Researcher: The target is a DUF3247 family protein from Xanthomonadaceae: MSKYADAVHTDPETIAALQAWLPHLPEQAQVLVLLDDGTQVSGTVSVRPTLQTFRDHHEHEGINGVLRLDDLLDPAQQHYIWLDRIREVQPLAPAS

The starting antibody Fv, with heavy (HC) and light (LC) chains each numbered sequentially, is: VH: DVQLQESGPSLVKPSQTLSLTCSVTGDSIGSGIWSWIRKFPGNRLEYMGYVGIFGRTYYNPSLKSRISITRDTSKNQYYLDLNSVTTEDTATYYCANLALDYWGQGTLVTVSA VL: DIVLTQSPATLSVTPGNSVSLSCRASQSVNKKLHWYQQKSHESPRLLIKYSLMRESGIPSRFRGRGRGTRFRLSINSVETEDFGMYFCQQGDIVPPTFGGGTKLEIK

A model of the two together, with the target as the first chain:
């Protein structure tokens, strides 16, 4: 069964940009993620995301990835974030 | 731990450019999102903008094309330039990270003829 | 932008008494509402993050609560070092925005 995404990417420059987020999202890191709509989501990276092949809703194949964050306040709540929706990533201080 | 320190002139004349430096110690600025905030007389706080991990910026629309935030990762510093200042830009300016859990001590900048 | 409205603007209290400060948001910010203390000639100090989490080193007399659009900061048995300005700040949507502040002063 094909995995579907709202957007997929085939151009090398965009794929490189998606890949550039991965070192900032190591497993168990606490991060603040700023989304392209201005929303801020804070949580713990449950597993380091990977780039994978998806299909869009027009059946075009391309690259994207999914970040799962366990919410900072309620770890039972998960956030699933497409890597191409990420505007910025900030590590949260360990003392917090 | 992470510490931020503002530096720059305390007095700027109208129509000039206000230029400030934030020096960061205890972490690399290349791995974070770094902000400028100002507090006006009367205690109103305004978020001015940020520079992010890859050098991308956000500027508050209230400042439009007057603001520029840049960084120099080799010096571990980031900068504010605010063009064409007026007396209404008199404020205490702070550097901070985007999460606003680290703040500099602030620097008062007065715009006066 | 999300508007935060703090009330009251000024709160006069005798040390040892308790107070409650209010912050209302123009739209839901879920629990992404933070409280800062700022004393004269100092930078803002983060007290409470995410509505209810005390920052390290903050006394237990400070308590936050609320969600959505209505938030409160309580200070039980106010001490002399607690006088100053208090700001709420939303961290849900960029740009971060701040309330107008509540001045806590000695009665």
């Amino acid at each position: 069964m094909s995995k579907y995404a709202d957007a997929v990417h085939t151009d090398p420059e965009t794929i490189a940009a998606l890949q550039a987020w991965l070192p900032h999202l190591p497993e168990q890191a606490q991060v603040l993620v700023l989304l392209d709509d201005g929303t801020q989501v804070s949580g713990t990276v449950s597993v380091r995301p990977t780039l994978q092949t998806f299909r869009d809703h027009h059946e075009h194949e391309g690259i994207n990835g999914v970040l799962r964050l366990d919410d900072l306040l309620d770890p039972a709540q998960q956030h699933y974030i497409w890597l191409d929706r990420i505007r910025e990533v900030q590590p949260l201080a360990p003392a917090s | 731990d992470v510490q931020l320190q503002e530096s720059g002139p305390s007095l700027v004349k109208p129509s000039q450019t206000l230029s400030l430096t934030c020096s960061v110690t205890g972490d690399s600025i290349g791995s974070g999102i770094w902000s400028w905030i100002r507090k006006f007389p009367g205690n109103r706080l305004e978020y001015m903008g940020y520079v992010g991990i890859f050098g991308r910026t956000y500027y508050n629309p209230s400042l439009k094309s007057r603001i520029s935030i840049t960084r120099d990762t080799s010096k571990n510093q980031y900068y504010l330039d605010l063009n064409s200042v007026t007396t209404e830009d008199t404020a205490t300016y702070y550097c901070a990270n985007l999460a606003l859990d680290y703040w500099g001590q602030g620097t008062l900048v007065t715009v006066s003829a | 932008d999300i508007v935060l409205t703090q009330s009251p603007a000024t709160l006069s209290v005798t040390p040892g008494n308790s107070v409650s400060l209010s912050c209302r948001a123009s739209q839901s910010v879920n629990k992404k509402l933070h409280w800062y203390q700022q004393k004269s000639h100092e930078s803002p100090r983060l007290l409470i993050k995410y509505s209810l989490m005390r920052e390290s080193g903050i006394p237990s007399r400070f308590r936050g609560r609320g969600r959505g659009t209505r938030f409160r900061l309580s200070i039980n048995s106010v001490e002399t070092e607690d006088f100053g300005m208090y700001f709420c700040q939303q961290g849900d949507i960029v740009p971060p925005t701040f309330g107008g502040g509540t001045k806590l002063e000695i009665k």

Modeller: All structures and effects on binding here are a model's predictions, presumably reasonable but not measured.

Researcher: The first trial pairs HC I53L with LC I93K. HC Ile53 rests against target His24 and Val89, its backbone hydrogen-bonding to Glu88; LC Ile93 grazes target Gly38, Thr39 and Gln40. Briefly, the effect on binding?

Modeller: A predicted improvement, so this becomes the parent. HC Leu53 keeps the backbone bond and lies against target Trp21 and His24, while LC Lys93 hydrogen-bonds to target Thr39. Either could account for the gain.

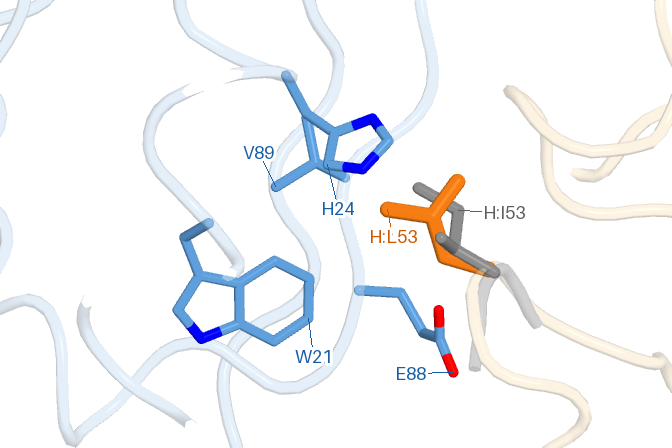
HC I53L beside target Trp21, His24, Glu88 and Val89, with the old side chain gray, the new one orange and the target blue. The close-ups each come from a single predicted structure, whose polar contacts are dashed; the text counts only contacts that most of the models share.

Researcher: Do HC N97S and LC R54Y make a better binder? HC Asn97 leans on target Gln90; LC Arg54 has no lasting target contact.

Modeller: No, a worse one by prediction. The shorter HC Ser97 hardly reaches target Gln90, and LC Tyr54 stays clear of the target. The weakened contact is the likelier cause, though it isn't isolated.

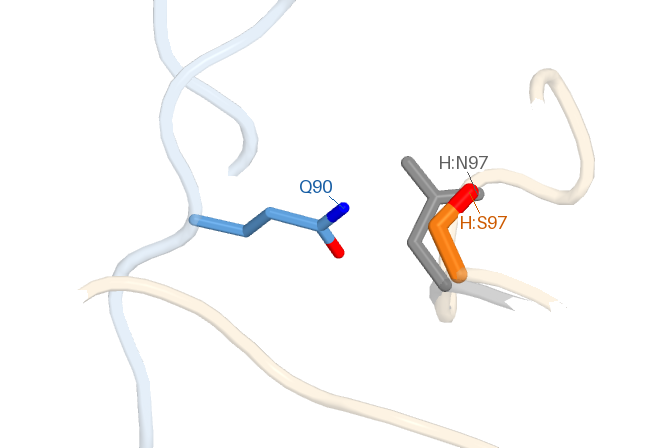
HC N97S with target Gln90.

Researcher: Explain what HC G52I, N97L and Y102F do with LC D92G. HC Gly52 grazes target Glu88, HC Asn97 meets target Gln90, and HC Tyr102 skims target Ala93. LC Asp92 shares a backbone hydrogen bond with target Gln40.

Modeller: They severely impair predicted binding, leaving no reliable placement of the antibody. Isoleucine may crowd the glycine's space, or a new glycine may loosen the LC loop, but the four edits can't be separated.

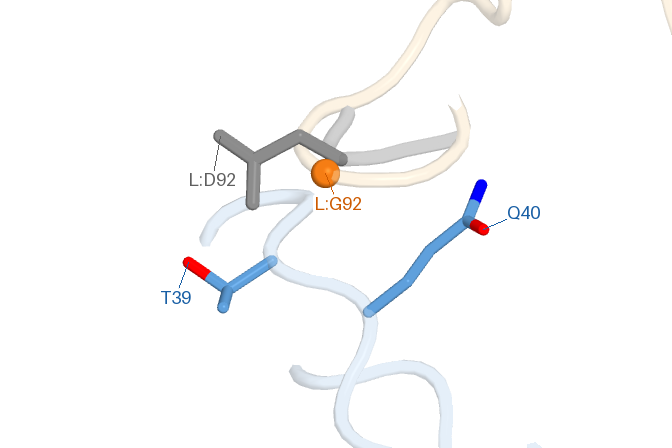
LC D92G with target Thr39 and Gln40.

Researcher: HC I33N, R56D and A99Y, plus LC D92N, and binding? HC Ile33 covers target Glu88, Val89 and Gln90. HC Arg56 lies along target Arg87, bonding to its backbone despite their like charges. HC Ala99 brushes target Leu32, Gln90 and Leu92; LC Asp92 has its backbone bond.

Modeller: Predicted to be much worse, and again the docking is uncertain. Lost nonpolar contact, a reversed charge and added bulk are all plausible causes.

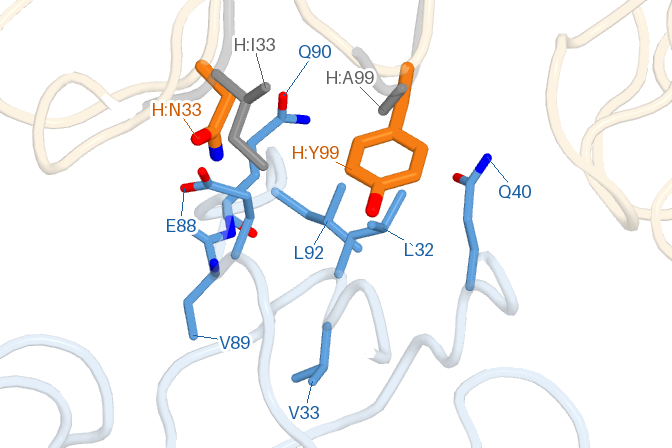
HC A99Y and I33N overlaid on the parent's pose, with target Leu32, Val33, Gln40, Glu88, Val89, Gln90 and Leu92.

Researcher: Do HC L53R, N97G and L98F with LC M53V help? HC Leu53 meets target Trp21 and His24, HC Asn97 and Leu98 engage target Gln90, and LC Met53 touches target Leu73.

Modeller: No, the prediction is far worse. HC Arg53 hydrogen-bonds to target His24 and the Val89 backbone, and HC Phe98 reaches target Leu32 and Gln40. But neither HC Gly97 nor Phe98 holds target Gln90, LC Val53 nearly loses target Leu73, and HC Tyr50 leaves target Glu88. The new bonds apparently can't offset these losses.

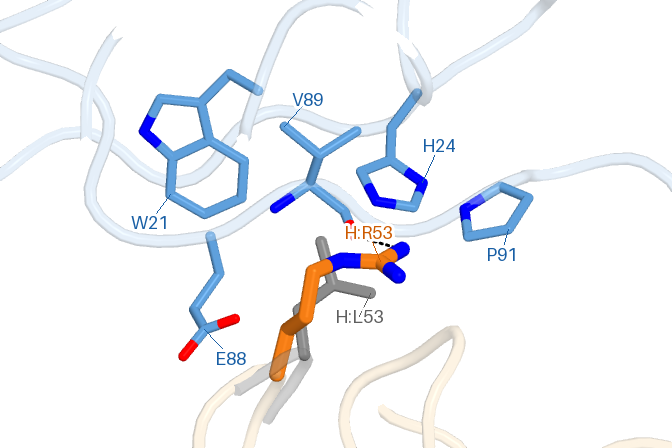
HC L53R with target Trp21, His24, Glu88, Val89 and Pro91.

Researcher: Explain what HC I33V does alone. The isoleucine sits against target Glu88, Val89 and Gln90.

Modeller: It enhances predicted binding and joins the parent. HC Val33 still touches target Glu88, and its backbone now hydrogen-bonds to Gln90. Having one carbon fewer probably lets the loop settle closer to the target strand.

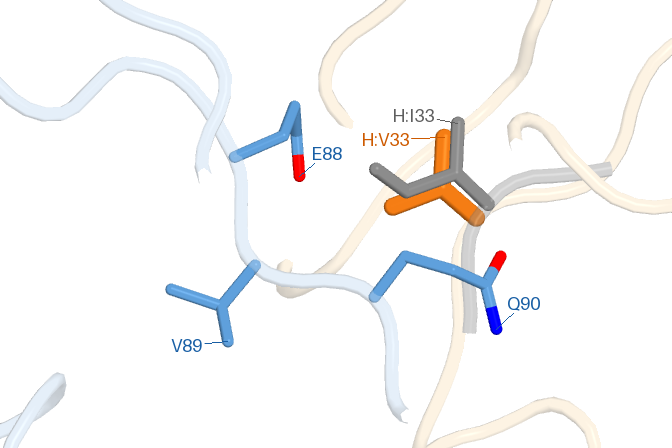
HC I33V with target Glu88, Val89 and Gln90.

Researcher: Briefly, LC D92Y and binding? The aspartate pairs backbone to backbone with target Gln40.

Modeller: No clear predicted effect, so the parent stays. LC Tyr92 keeps that bond, which needs no particular side chain, and contacts target Thr39. LC Lys93 trades its bond to target Thr39 for contact with Gly38, so the changes may cancel.

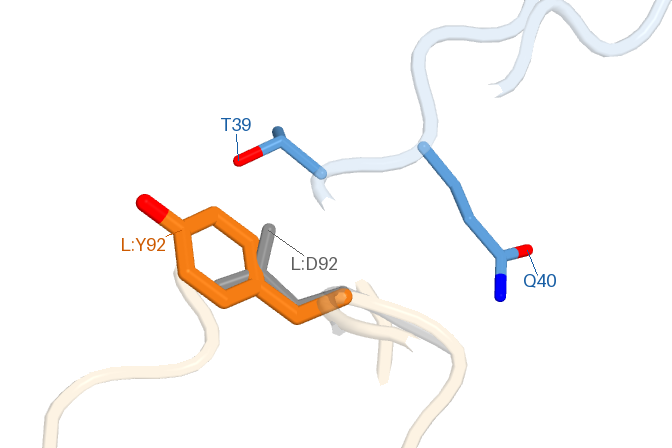
LC D92Y with target Thr39 and Gln40.

Researcher: Do LC K31Y and K32Y make a better binder? LC Lys31 touches target Leu73, and LC Lys32 bonds to the target Gln40 backbone.

Modeller: No, it is predicted to be little different, and neither is kept. LC Tyr31 hydrogen-bonds to target Asp71. LC Tyr32 covers target Val41 and Ser42, bonding to the latter's backbone. Target Leu73 gains LC Leu52 but loses LC Tyr50. The rings seem to fit without a net benefit.

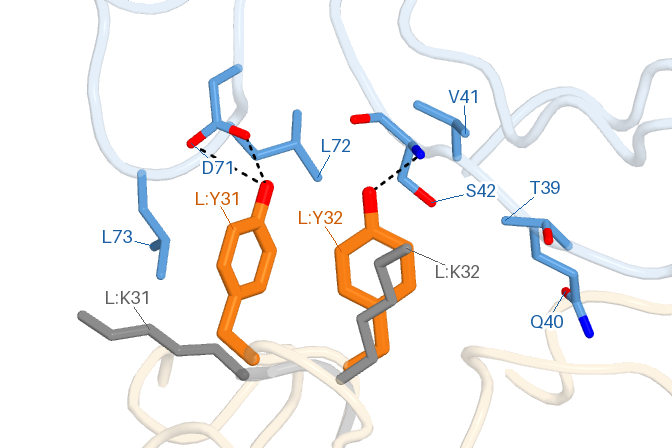
LC K31Y and K32Y with target Thr39, Gln40, Val41, Ser42, Asp71, Leu72 and Leu73.

Researcher: Explain the reversion HC L53I. The leucine now touches target Trp21, His24 and Val89, with its backbone bond to Glu88.

Modeller: Computed binding is essentially unchanged, and leucine stays. Isoleucine loses target Trp21 but retains the rest. Either aliphatic residue seems adequate, hinting that LC I93K contributed to the first gain.

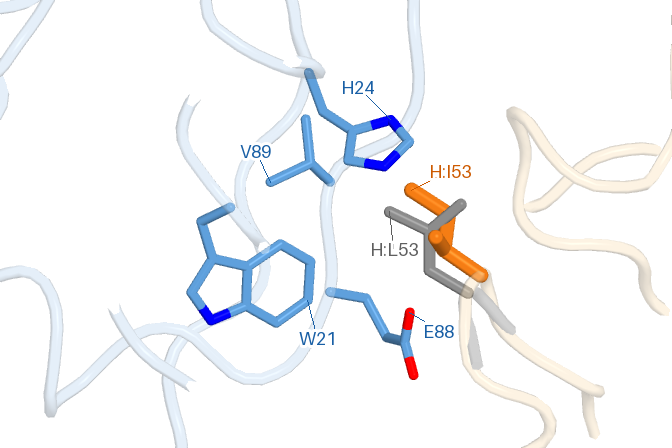
HC L53I with target Trp21, His24, Glu88 and Val89.

Researcher: HC G52Y and binding? The glycine only grazes target Glu88.

Modeller: It greatly impairs predicted binding, and no dependable complex emerges. There is probably no room for a large side chain, or the loop needs glycine's flexibility. Either would also fit the earlier trial containing HC G52I.

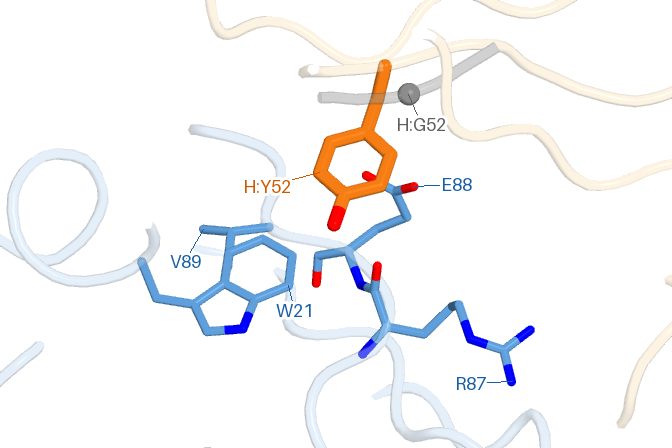
HC G52Y overlaid on the parent's pose, with target Trp21, Arg87, Glu88 and Val89.

Researcher: Do HC G32T, N97Y and L98Q with LC Y50F improve things? HC Gly32 skims target Gln90 and Pro91, while HC Asn97 and the Leu98 backbone hold target Gln90. LC Tyr50 hydrogen-bonds to target Ser42 and touches Leu72 and Leu73.

Modeller: No, predicted binding is far worse, and the antibody shifts. HC Thr32 remains marginal, HC Tyr97 finds no stable contact, and HC Gln98 moves to target Pro91. HC Val33 also loses its bond to target Gln90. LC Phe50 adds target Leu92 but lacks the hydroxyl for Ser42. The lost polar anchors may explain it together.

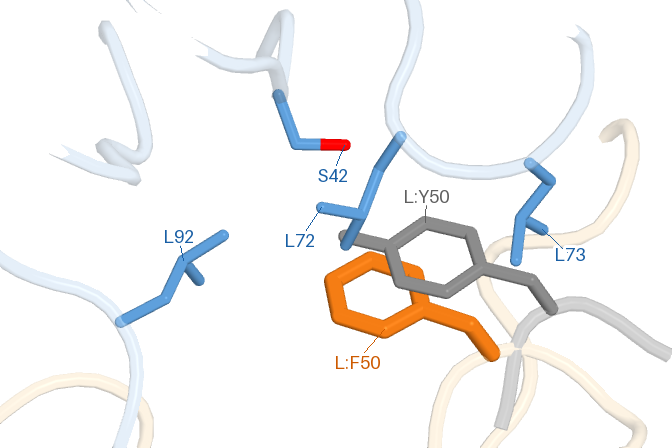
LC Y50F with target Ser42, Leu72, Leu73 and Leu92.

Researcher: Explain what HC L98F does by itself. The leucine's backbone bonds to target Gln90.

Modeller: It leaves predicted binding about the same and isn't kept. The bond survives and the ring reaches target Leu32, Gln40 and Gln90, but LC Val94 loses target Gln40, perhaps an even trade. This edit alone seems unlikely to explain the earlier setback that included it.

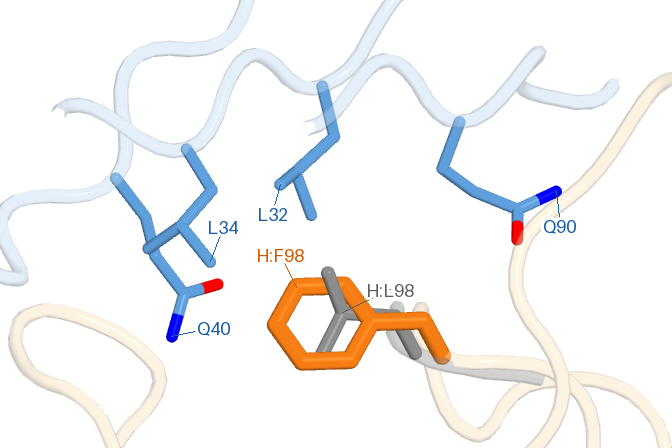
HC L98F with target Leu32, Leu34, Gln40 and Gln90.

Researcher: Briefly, HC G30L? The glycine just brushes target His24.

Modeller: No appreciable predicted effect, so glycine stays. Leucine comes no closer to real contact, presumably because this position lies at the rim.

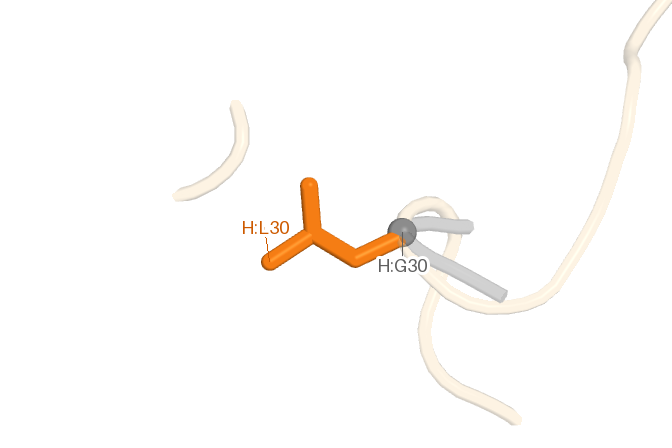
HC G30L, with no target residue near enough to draw.

Researcher: Does LC S56D make a better binder? The serine grazes target Ser96.

Modeller: No, it is modelled as much the same, and serine stays. Aspartate finds no lasting partner, and the faint contact it gives up probably counts for little.

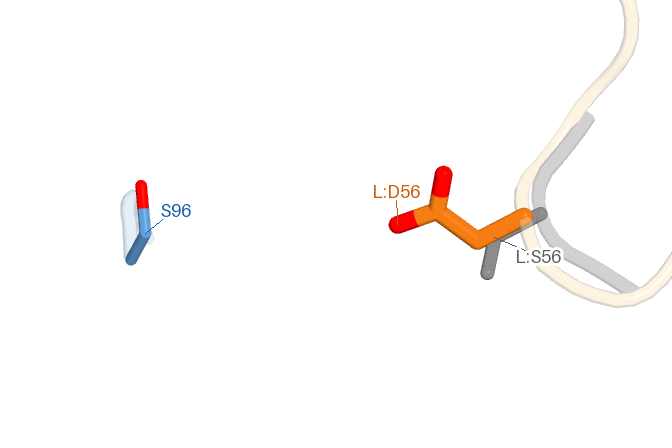
LC S56D with target Ser96.

Researcher: Explain what HC Y50N and LC S56R do. HC Tyr50 lies against target Leu34 and Glu88, and LC Ser56 skims target Ser96.

Modeller: They sharply impair predicted binding. HC Asn50 loses both contacts, while LC Arg56 only brushes target Pro94 and Ser96. Since LC position 56 tolerates aspartate, losing the HC aromatic ring is the likelier cause.

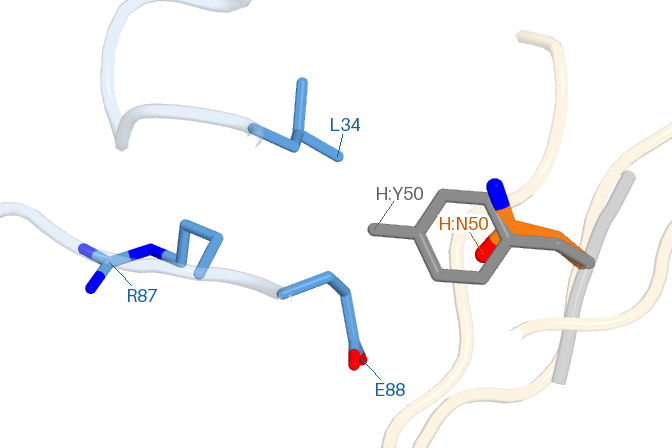
HC Y50N with target Leu34, Arg87 and Glu88.

Researcher: HC G32Q with LC K32Y, D92Y and V94L, and binding? HC Gly32 grazes target Gln90 and Pro91. LC Lys32 and Asp92 bond to the target Gln40 backbone. LC Val94 touches target Leu34 and Gln40 and pairs with the Gly38 backbone.

Modeller: Predicted to improve, and all four enter the parent. HC Gln32 hydrogen-bonds to target Gln90 and meets Pro91, although HC Leu98 loses its own bond to Gln90. LC Tyr32 spans target Gln40 to Ser42, and LC Leu94 reaches target Leu34, Gly38 and Arg87. Both LC backbone pairings persist. The tyrosines brought no gain in earlier trials, which points toward HC Gln32, LC Leu94 or the combination.

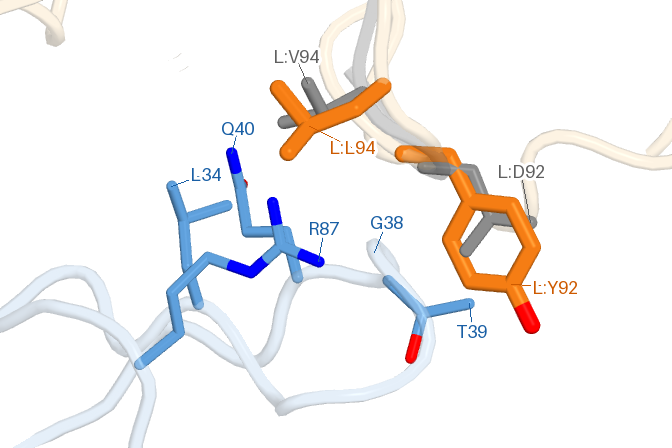
LC V94L and D92Y with target Leu34, Gly38, Thr39, Gln40 and Arg87.

Researcher: Do HC L53Q and L98V with LC Y32L and Y92R make a better binder? HC Leu53 touches target His24 and Val89, and HC Leu98 target Gln90. LC Tyr32 covers target Gln40 to Ser42, and LC Tyr92 pairs with the target Gln40 backbone.

Modeller: No, a worse one by prediction. HC Gln53 hydrogen-bonds to target His24 and Val89 but loses the backbone bond to Glu88. HC Val98 and LC Arg92 keep their predecessors' contacts. LC Leu32 hardly reaches the target, and LC Leu94 leaves target Leu34. Reduced packing may be responsible, though no edit is isolated.

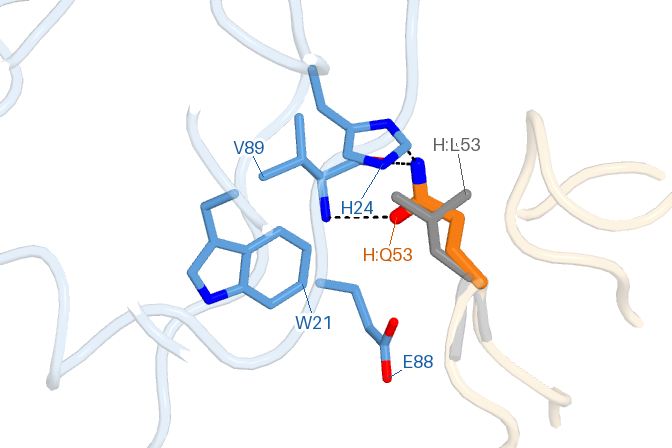
HC L53Q with target Trp21, His24, Glu88 and Val89.

Researcher: Which design is best overall?

Modeller: The current parent, carrying HC G32Q, I33V and I53L with LC K32Y, D92Y, I93K and V94L. Its interface is confidently modelled, and its predicted binding is far better than the starting design's: VH: DVQLQESGPSLVKPSQTLSLTCSVTGDSIGSQVWSWIRKFPGNRLEYMGYVGLFGRTYYNPSLKSRISITRDTSKNQYYLDLNSVTTEDTATYYCANLALDYWGQGTLVTVSA VL: DIVLTQSPATLSVTPGNSVSLSCRASQSVNKYLHWYQQKSHESPRLLIKYSLMRESGIPSRFRGRGRGTRFRLSINSVETEDFGMYFCQQGYKLPPTFGGGTKLEIK

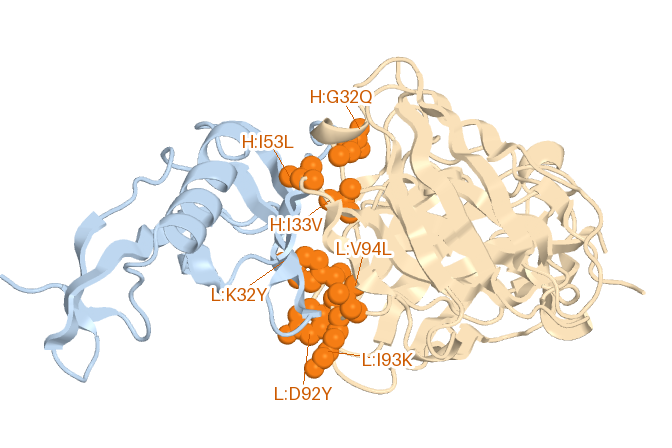
The final complex, with the target pale blue, the binder pale orange and side chains that differ from the start as orange spheres.

Researcher: What does this target want from a binder?

Modeller: The predictions favor gripping two stretches, target Arg87 to Pro91 and Gly38 to Ser42, largely through backbone hydrogen bonds. Along the first, they favor a compact valine at HC 33, glycine at HC 52 and an aromatic ring at HC 50. HC Arg56 bonds to the target Arg87 backbone, and HC Gln32 supplies a polar partner for target Gln90. Leucine or isoleucine suits HC 53, where it and HC Phe54 meet the target helix bearing Trp21 and His24.

Along the second stretch, the best design pairs the backbones of LC 92 and 94 with target Gln40 and Gly38. It places LC Lys93 against target Thr39, LC Leu94 against target Leu34, and tyrosines at LC 32 and 50 beside target Ser42.

The predictions argue against bulk at HC 52. More tentatively, because these edits come in groups, they disfavor shrinking HC Tyr50 or LC Tyr32, replacing HC Asn97, and making HC 53 polar. The edits tried at the rim, HC 30 and LC 56, offer no predicted gain.